User: The target is an alpha/beta hydrolase fold-3 domain-containing protein from Actinomycetes.

Target sequence: MHDVMTIHPAADGGSGPRPAVLVLPGGAFRFHAAHEGDGYARWLSGLGLHAFVFRYPLLPGHPLPEPLLACREALDWIRSGPHGLDVDTTRLGVIGSSAGGLLAGLLSAGAVLSTDEPGAVRRRPDFTILAYAPADLRLLPDEAVSGLLDGRMDRRDEFSPVRHIDGDVGPTFLWATAEDPPGFPNALAYAAALQQAGVPVELHIYPHGGHGLGLADGVVYDGQGETRVPHTAEWADACAKWLRSEGLLPEPAAPRGEPGSTGGPPRGSSVISERPPGRAPAR

Starting minibinder: DELVEFLKKLDKKEIKEFVKKNFGDPDAIFIFWFYFGDAFNPKDKSQVLKDFIEILKRILRRRR

Predicted complex (target, then binder):
């Protein structure tokens, strides 16, 4: 696991257990796009989350379900603590873009595969962030889907997140642009399925930008993410506000010296914060 | 293989125009965005291009 995981500890200088996020980059299952990996992870680390970039198995050698099964193991690995970080395992989410968004959607929807052990129970991500993610493989060309499934088109619905969504899906934030032919219809399909299931959902559709924008801020990672779309890039601020509203970030400190300000201790009294000897430094 | 080497020399805007001009197929344009949105990096991405071209060929055979 450690050779396919890049860890970005929370960078905010805080102590105690932190929410965490599994980061699943896009790349059509052929590569891992760095601006949707380390790019997201640096941003989320700056918000006070532990971020884990997972380089899931790729095509052509690893068709579905292999990358999904590997993502299940990655979540279990993060919960079990071999990484040495202090993770609040009640607030472990996932972020996925494009191909990584399909995997994030399947994890969050609690997809049960025909090849799974009968009666197996798997813990889902506690929250989900989807960026231009496939959600219904019937909205993709058959030829592209066939590549993902190693020709097993009989499994197409099984690997469509919308076919698995129920009321147990955690809070979900998703976005796409109107100029993104795969992203837009799939974002609408996923959001509609969440609404029908009574799942809390926030959806943003921005007017401009193509597929694969990441943060859309023009910051380049390994030659990727050069496109800047200023209004669309506001999605990250909206997402940070959503994370805060869901109790997934530390509250900002109250301004000092405000008349009538009454700051009490936060209501996190059930958490025993104890620093083990030799814990890895924050970075 | 000759098409892979030609497309490797193009940026993503030029590949988009190539697909639009030579295929004009909505599924081909959809697949272009799925593979080559802002995530496309033309460094050593020969396998991605080969996979894309094979998918395009299958779409064209289906249309004909």
């Amino acid at each position: 696991m450690h050779d396919v995981m890049t860890i970005h500890p929370a960078a905010d200088g805080g102590s105690g257990p932190r929410p965490a996020v599994l980061v699943l980059p896009g790349g059509a299952f052929r590569f891992h796009a760095a601006h949707e990996g380390d790019g997201y992870a640096r941003w989320l680390s700056g918000l006070g989350l532990h971020a884990f970039v997972f380089r899931y198995p790729l095509l052509p050698g690893h068709p579905l379900p292999e990358p999904l099964l590997a993502c299940r193991e990655a979540l279990d690995w993060i919960r079990s603590g071999p990484h040495g970080l202090d993770v609040d395992t009640t607030r472990l989410g996932v972020i996925g873009s494009s191909a990584g968004g399909l995997l994030a959607g399947l994890l969050s929807a609690g997809a049960v595969l025909s090849t799974d052990e009968p009666g197996a129970v798997r813990r889902r991500p506690d929250f989900t962030i989807l960026a231009y993610a496939p959600a219904d493989l019937r909205l993709l060309p058959d030829e592209a889907v066939s590549g993902l499934l190693d020709g097993r088109m009989d499994r197409r619905d099984e690997f469509s997140p919308v076919r698995h969504i129920d009321g147990d899906v955690g809070p979900t934030f998703l976005w796409a642009t109107a100029e993104d032919p795969p992203g837009f219809p799939n974002a609408l399909a996923y959001a509609a399925a969440l609404q029908q299931a009574g799942v809390p959902v926030e959806l943003h559709i921005y007017p401009h930008g193509g597929h694969g924008l990441g943060l859309a801020d023009g910051v380049v990672y390994d030659g990727q993410g050069e496109t800047r779309v200023p209004h669309t890039a506001e999605w990250a601020d909206a997402c940070a506000k959503w994370l805060r509203s869901e109790g997934l970030l530390p509250e900002p400190a109250a301004p000092r010296g405000e008349p009538g300000s009454t700051g009490g201790p936060p209501r996190g009294s059930s958490v025993i914060s104890e620093r083990p000897p030799g814990r890895a430094p924050a970075r | 293989d000759e098409l892979v080497e030609f497309l490797k020399k193009l940026d993503k805007k030029e590949i988009k125009e190539f697909v639009k001009k030579n295929f004009g197929d909505p599924d081909a344009i959809f697949i272009f965005w799925f593979y080559f949105g802002d995530a496309f990096n033309p460094k050593d991405k020969s396998q991605v291009l080969k996979d894309f071209i094979e998918i395009l060929k299958r779409i064209l055979r289906r249309r004909r």

Advisor: The structures and outcomes discussed here are computed predictions, and real binding may differ.

User: What does methionine in place of the binder's Ile55 do?

Advisor: The mutant ranks about level with the starting design. The substitution trades a branched hydrophobic side chain in the fourth helix for a more flexible one. Neither version is placed reliably on the target, so there are no contacts to compare, and the starting design remains the current lead.

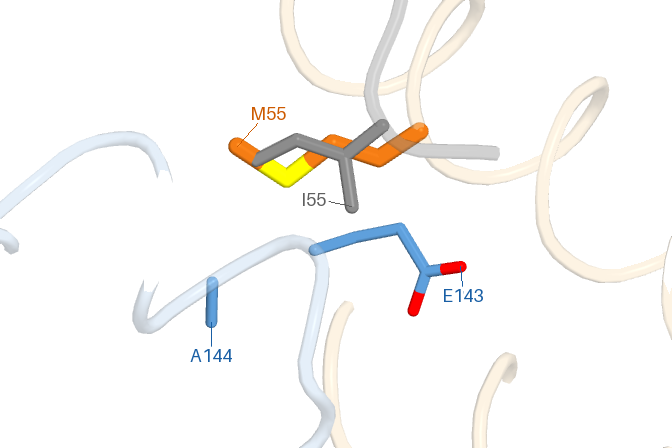
Methionine in place of Ile55 with the target's Glu143 and Ala144, showing the old side chain in gray, the new in orange and target residues in blue. Each close-up shows one of several predicted models, with close polar atoms joined by dashes; a bond that most other predictions lack is treated as absent in the text.

User: And tyrosine in place of Phe34, in the third helix?

Advisor: That ranks worse than the current lead. Tyrosine adds a hydroxyl to the ring, which can be costly if buried without a hydrogen-bond partner. With both binding modes uncertain, that is only a possibility. Phe34 stays.

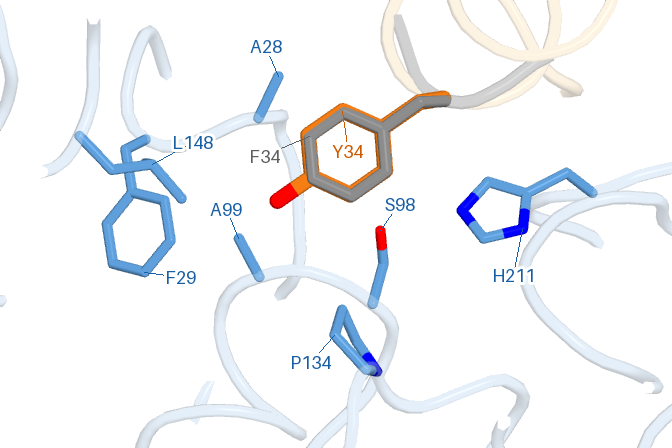
Tyrosine in place of Phe34, with target residues including Ala28, Ser98, Pro134 and His211.

User: What about lysine in place of Asn41?

Advisor: This mutant is a poorer predicted binder. A short, neutral amide in the loop between the third and fourth helices becomes a long, positively charged side chain. Neither has dependable contacts to explain the drop, and Asn41 is kept.

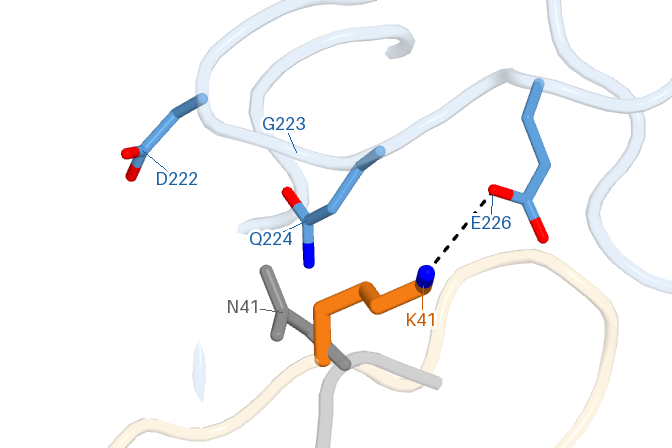
Lysine in place of Asn41, with the target's Asp222, Gly223, Gln224 and Glu226.

User: How does isoleucine in place of Ala39 fare?

Advisor: It ranks worse, so alanine stays. Isoleucine adds hydrophobic bulk to the same loop, but the binder's position remains unresolved, leaving the cause unclear.

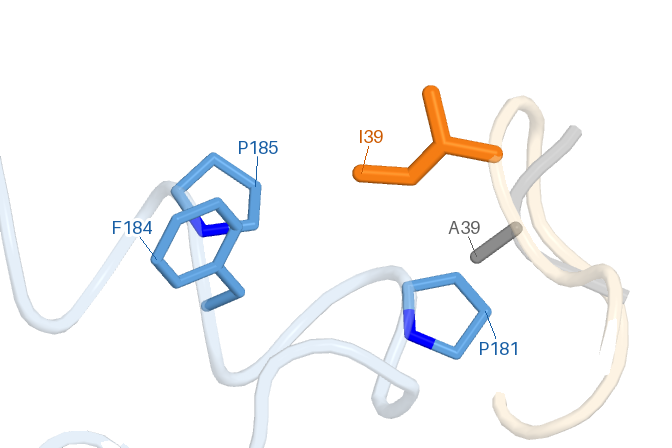
Isoleucine in place of Ala39, with the old binder laid onto the new pose and the target's Pro181, Phe184 and Pro185.

User: What happens with isoleucine in place of Lys45?

Advisor: The result is a poorer predicted binder, and the lysine is retained. The fourth helix loses a charge and gains a greasy side chain, with no trustworthy contact before or after to account for the loss.

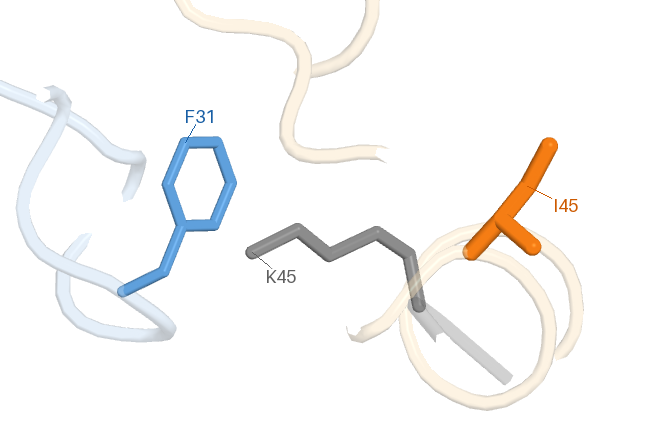
Isoleucine in place of Lys45, with the target's Phe31.

User: And histidine in place of Phe34?

Advisor: It ranks worse than the current lead, which is unchanged. Again there is no settled interface to inspect. Both histidine and tyrosine put polar atoms on the ring, so this position may prefer a purely hydrophobic side chain.

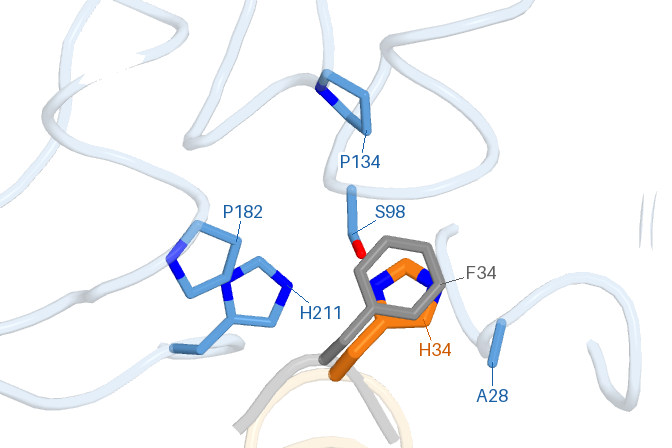
Histidine in place of Phe34, with the target's Ala28, Ser98, Pro134, Pro182 and His211.

User: What does threonine in place of Asn41 do?

Advisor: The ranking is essentially unchanged. Asparagine has no reliable partner, while threonine just grazes the target's Glu226. One small, neutral polar residue seems able to stand in for another here, but the substitution is not carried forward.

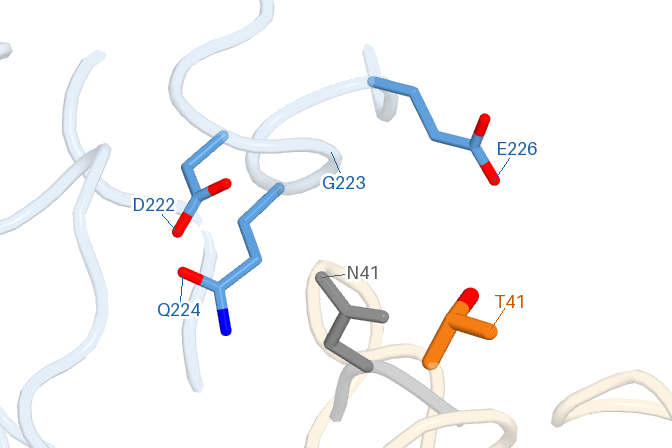
Threonine in place of Asn41, with the target's Asp222, Gly223, Gln224 and Glu226.

User: What about glutamate in place of Asp38, in that same loop?

Advisor: This mutant ranks better and becomes the current lead. With aspartate, the binder has no well-defined position. With glutamate, residue 38 rests against the target's Gly210, Leu213 and Thr227, and makes backbone hydrogen bonds with His211 and Thr227. The charge is the same, so the extra methylene probably matters, offering more reach and more surface to lay against the target.

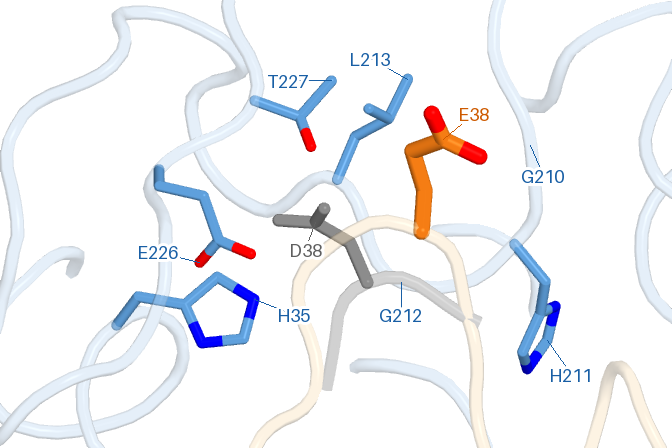
Glutamate in place of Asp38, with target residues including Gly210, His211, Leu213 and Thr227.

User: Suppose the binder takes tyrosine in place of Lys12, aspartate in place of Glu38 and aspartate in place of Asn41, all together?

Advisor: That ranks far worse, and none of the three is kept. In the current lead, Lys12 in the second helix forms a salt bridge with the target's Glu226, Asn41 hydrogen-bonds with Gly223 and Gln224, and Glu38 sits by His211. The mutant can no longer be docked with any certainty.

Tyrosine cannot form that salt bridge, Asp41 adds negative charge near an acidic target loop, and Asp38 undoes the earlier gain. Each could contribute, but their shares cannot be separated.

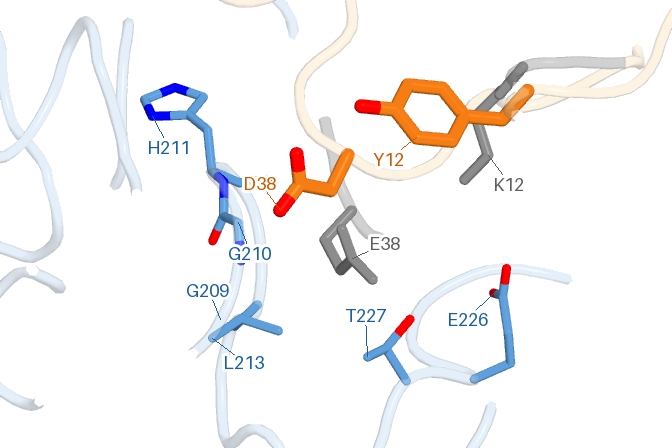
Aspartate in place of Glu38 and tyrosine in place of Lys12, laid onto the earlier design's pose, with target residues including Gly210, His211, Glu226 and Thr227.

User: How about histidine in place of Trp33, threonine in place of Phe40 and glutamine in place of Asp44?

Advisor: The combination is a far better predicted binder, and it takes over as the current lead. The binder also settles differently on the target. In the third helix, His33 keeps tryptophan's contacts with the target's Pro181, Pro182 and His211, giving up Gly210. In the fourth, Gln44 lies against the target's Phe31 and hydrogen-bonds to Gln224, where aspartate had no consistent partner.

In the loop, Phe40 had filled a site lined by the target's Gly27, Phe31, Ala33, His35, Glu36 and Gly212. Thr40 instead hydrogen-bonds to the backbone of Gly223, and the binder's Glu38 leaves Gly210 to occupy much of that site. Meanwhile, the binder's Ile31 loses touch with Pro141 and Ala144. Removing two bulky rings may let the loop seat more snugly, though no single substitution can be given the credit.

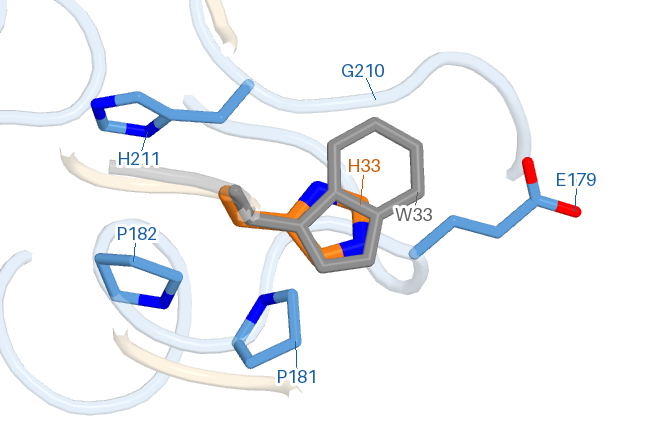
Histidine in place of Trp33, with the target's Glu179, Pro181, Pro182, Gly210 and His211.

User: What comes of leucine in place of Phe30, asparagine in place of Phe34 and leucine in place of Val48?

Advisor: This mutant ranks far worse, so the current lead stands. In the third helix, Phe30 covers the target's Leu140, Pro141, Pro181 and Pro182, and leucine no longer reaches Leu140. Phe34 sits against the target's Ala28, whereas asparagine only skims Ala28, Ser98, Pro182 and His211. In the fourth helix, Leu48 meets the target's Arg30 and Phe31 just as valine does.

Elsewhere, the binder's His33 loses His211 and its Glu38 loses Gly26 and Phe31. Glu38 regains a backbone hydrogen bond with His211, and the binder's Ile31 returns to Pro141 and Ala144, but these evidently do not compensate. Lost aromatic packing is a plausible cause, in line with the other polar replacements of Phe34, although none of these substitutions is seen alone.

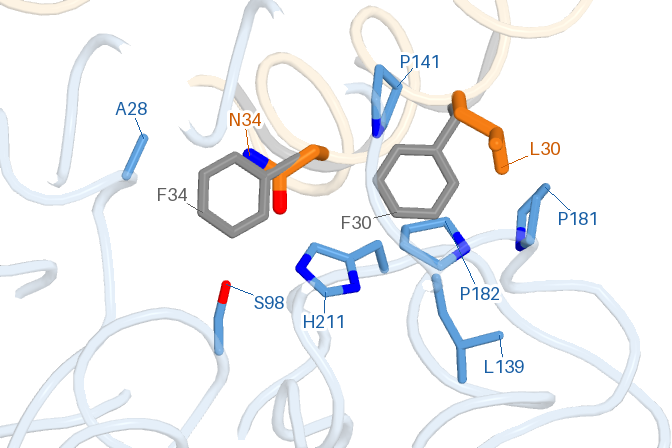
Leucine in place of Phe30 and asparagine in place of Phe34, with target residues including Ala28, Ser98, Pro141, Pro181 and Pro182.

User: And isoleucine in place of Glu38?

Advisor: It is a far poorer predicted binder, and glutamate stays. Glu38 nestles among the target's Gly26, Gly27, Phe31, Ala33, His35, Glu36 and Gly212 and hydrogen-bonds to Ser98. Isoleucine keeps some of that packing and adds His211, while the binder's Ile31 picks up Pro141. However, Gly27, Ala33, His35 and the Ser98 bond are all lost.

The substitution does remove a negative charge from beside the target's Glu36, but that relief appears to be outweighed. Taken with the aspartate results, this suggests the position needs both length and a polar tip.

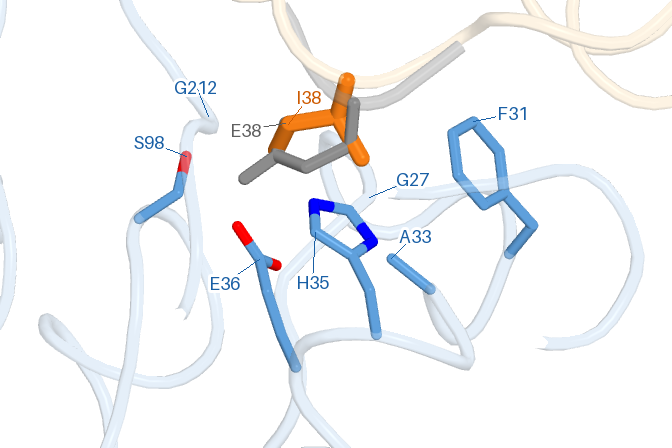
Isoleucine in place of Glu38, with target residues including Gly27, Phe31, His35, Glu36 and Ser98.

User: What does phenylalanine in place of Tyr35 do?

Advisor: The two designs rank about the same, and tyrosine is retained. Either ring, projecting from the third helix, contacts the target's Ala28. Phenylalanine also meets Arg30, and the binder's Ile31 gains Pro141, without apparent benefit. The hydroxyl therefore seems dispensable.

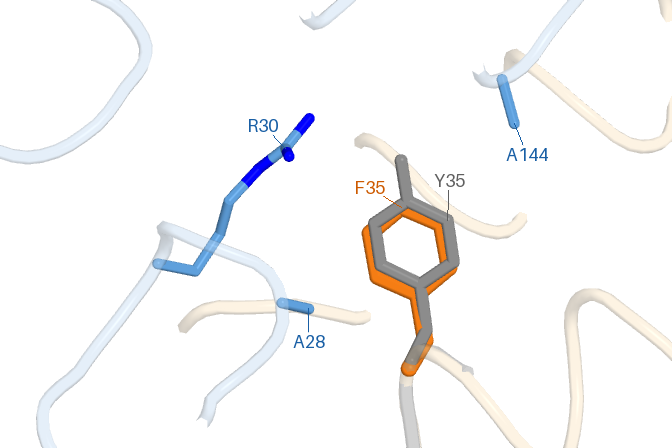
Phenylalanine in place of Tyr35, with the target's Ala28, Arg30 and Ala144.

User: What about valine in place of Ala39?

Advisor: Valine ranks better, and this mutant becomes the current lead. Both residues touch the target's Phe31, and valine may cover that ring more fully. The binder's Asp27 also stops sitting close to the like-charged Glu143 of the target, while Gln44 loses its packing against Gln224, so the contacts point to no single cause.

Isoleucine ranked worse here, but in the starting design, before the loop's other substitutions. The difference could reflect either its larger size or those different surroundings.

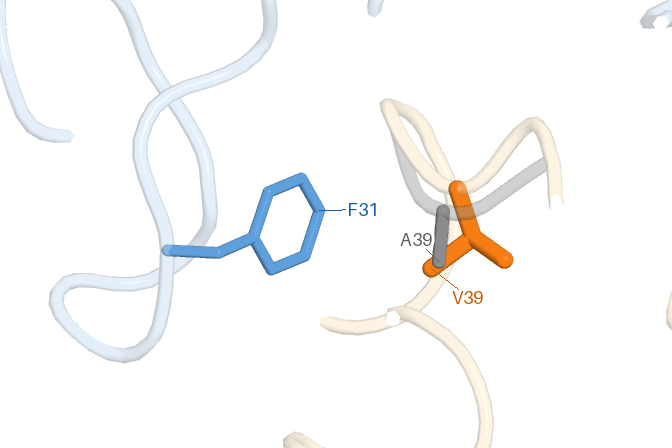
Valine in place of Ala39, with the target's Phe31.

User: Which design is best overall?

Advisor: The Val39 mutant, which also carries His33, Glu38, Thr40 and Gln44. It ranks far better than the starting design and has a confidently predicted interface.

Its sequence is: DELVEFLKKLDKKEIKEFVKKNFGDPDAIFIFHFYFGEVTNPKQKSQVLKDFIEILKRILRRRR

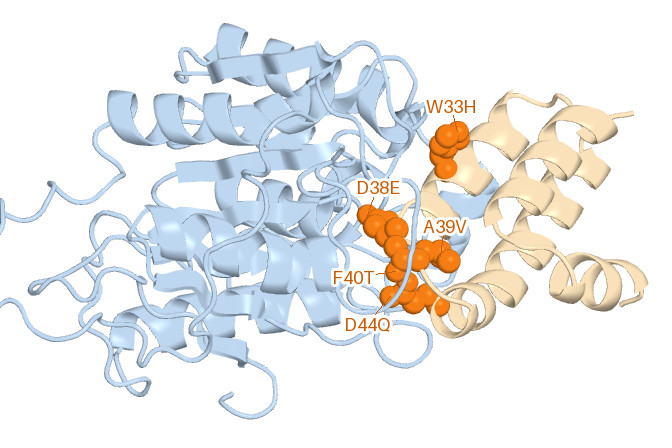
The whole final complex, with the target in pale blue, the binder in pale orange and side chains that differ from the start as orange spheres.

User: So what does this target want from a binder?

Advisor: The predictions most clearly favor glutamate at binder position 38, long and polar enough to reach the target's Ser98. Beside it, they favor a modest hydrophobic residue, Val39, against the target's Phe31. The neutral polar residues Thr40, Asn41 and Gln44 all hydrogen-bond with the target's Asp222 in the final model, and Thr40 also pairs with the backbone of Gln224.

On the third helix, the favored pattern is rings: Phe30 over the target's Leu140 and nearby prolines, His33 by Pro181, Pro182 and His211, and Phe34 and either tyrosine or phenylalanine at 35 against Ala28. His33, Thr40 and Gln44 are supported only as a set.

The fourth helix supplies hydrophobic contacts, with Val48 on the target's Arg30 and Phe31, Ile55 on Glu143 and Ala144, and Ile59 on Glu143. It also offers complementary charges, with Asp51 bridging to Arg30, and Arg62 to Glu143 alongside Arg58. These roles rest mainly on the modelled structure.

The predictions argue against aspartate or isoleucine at 38, polar replacements for Phe34, and shrinking both phenylalanines at 30 and 34 while enlarging Val48. With less certainty, they also disfavor a charge at 41 and isoleucine at 39 or 45.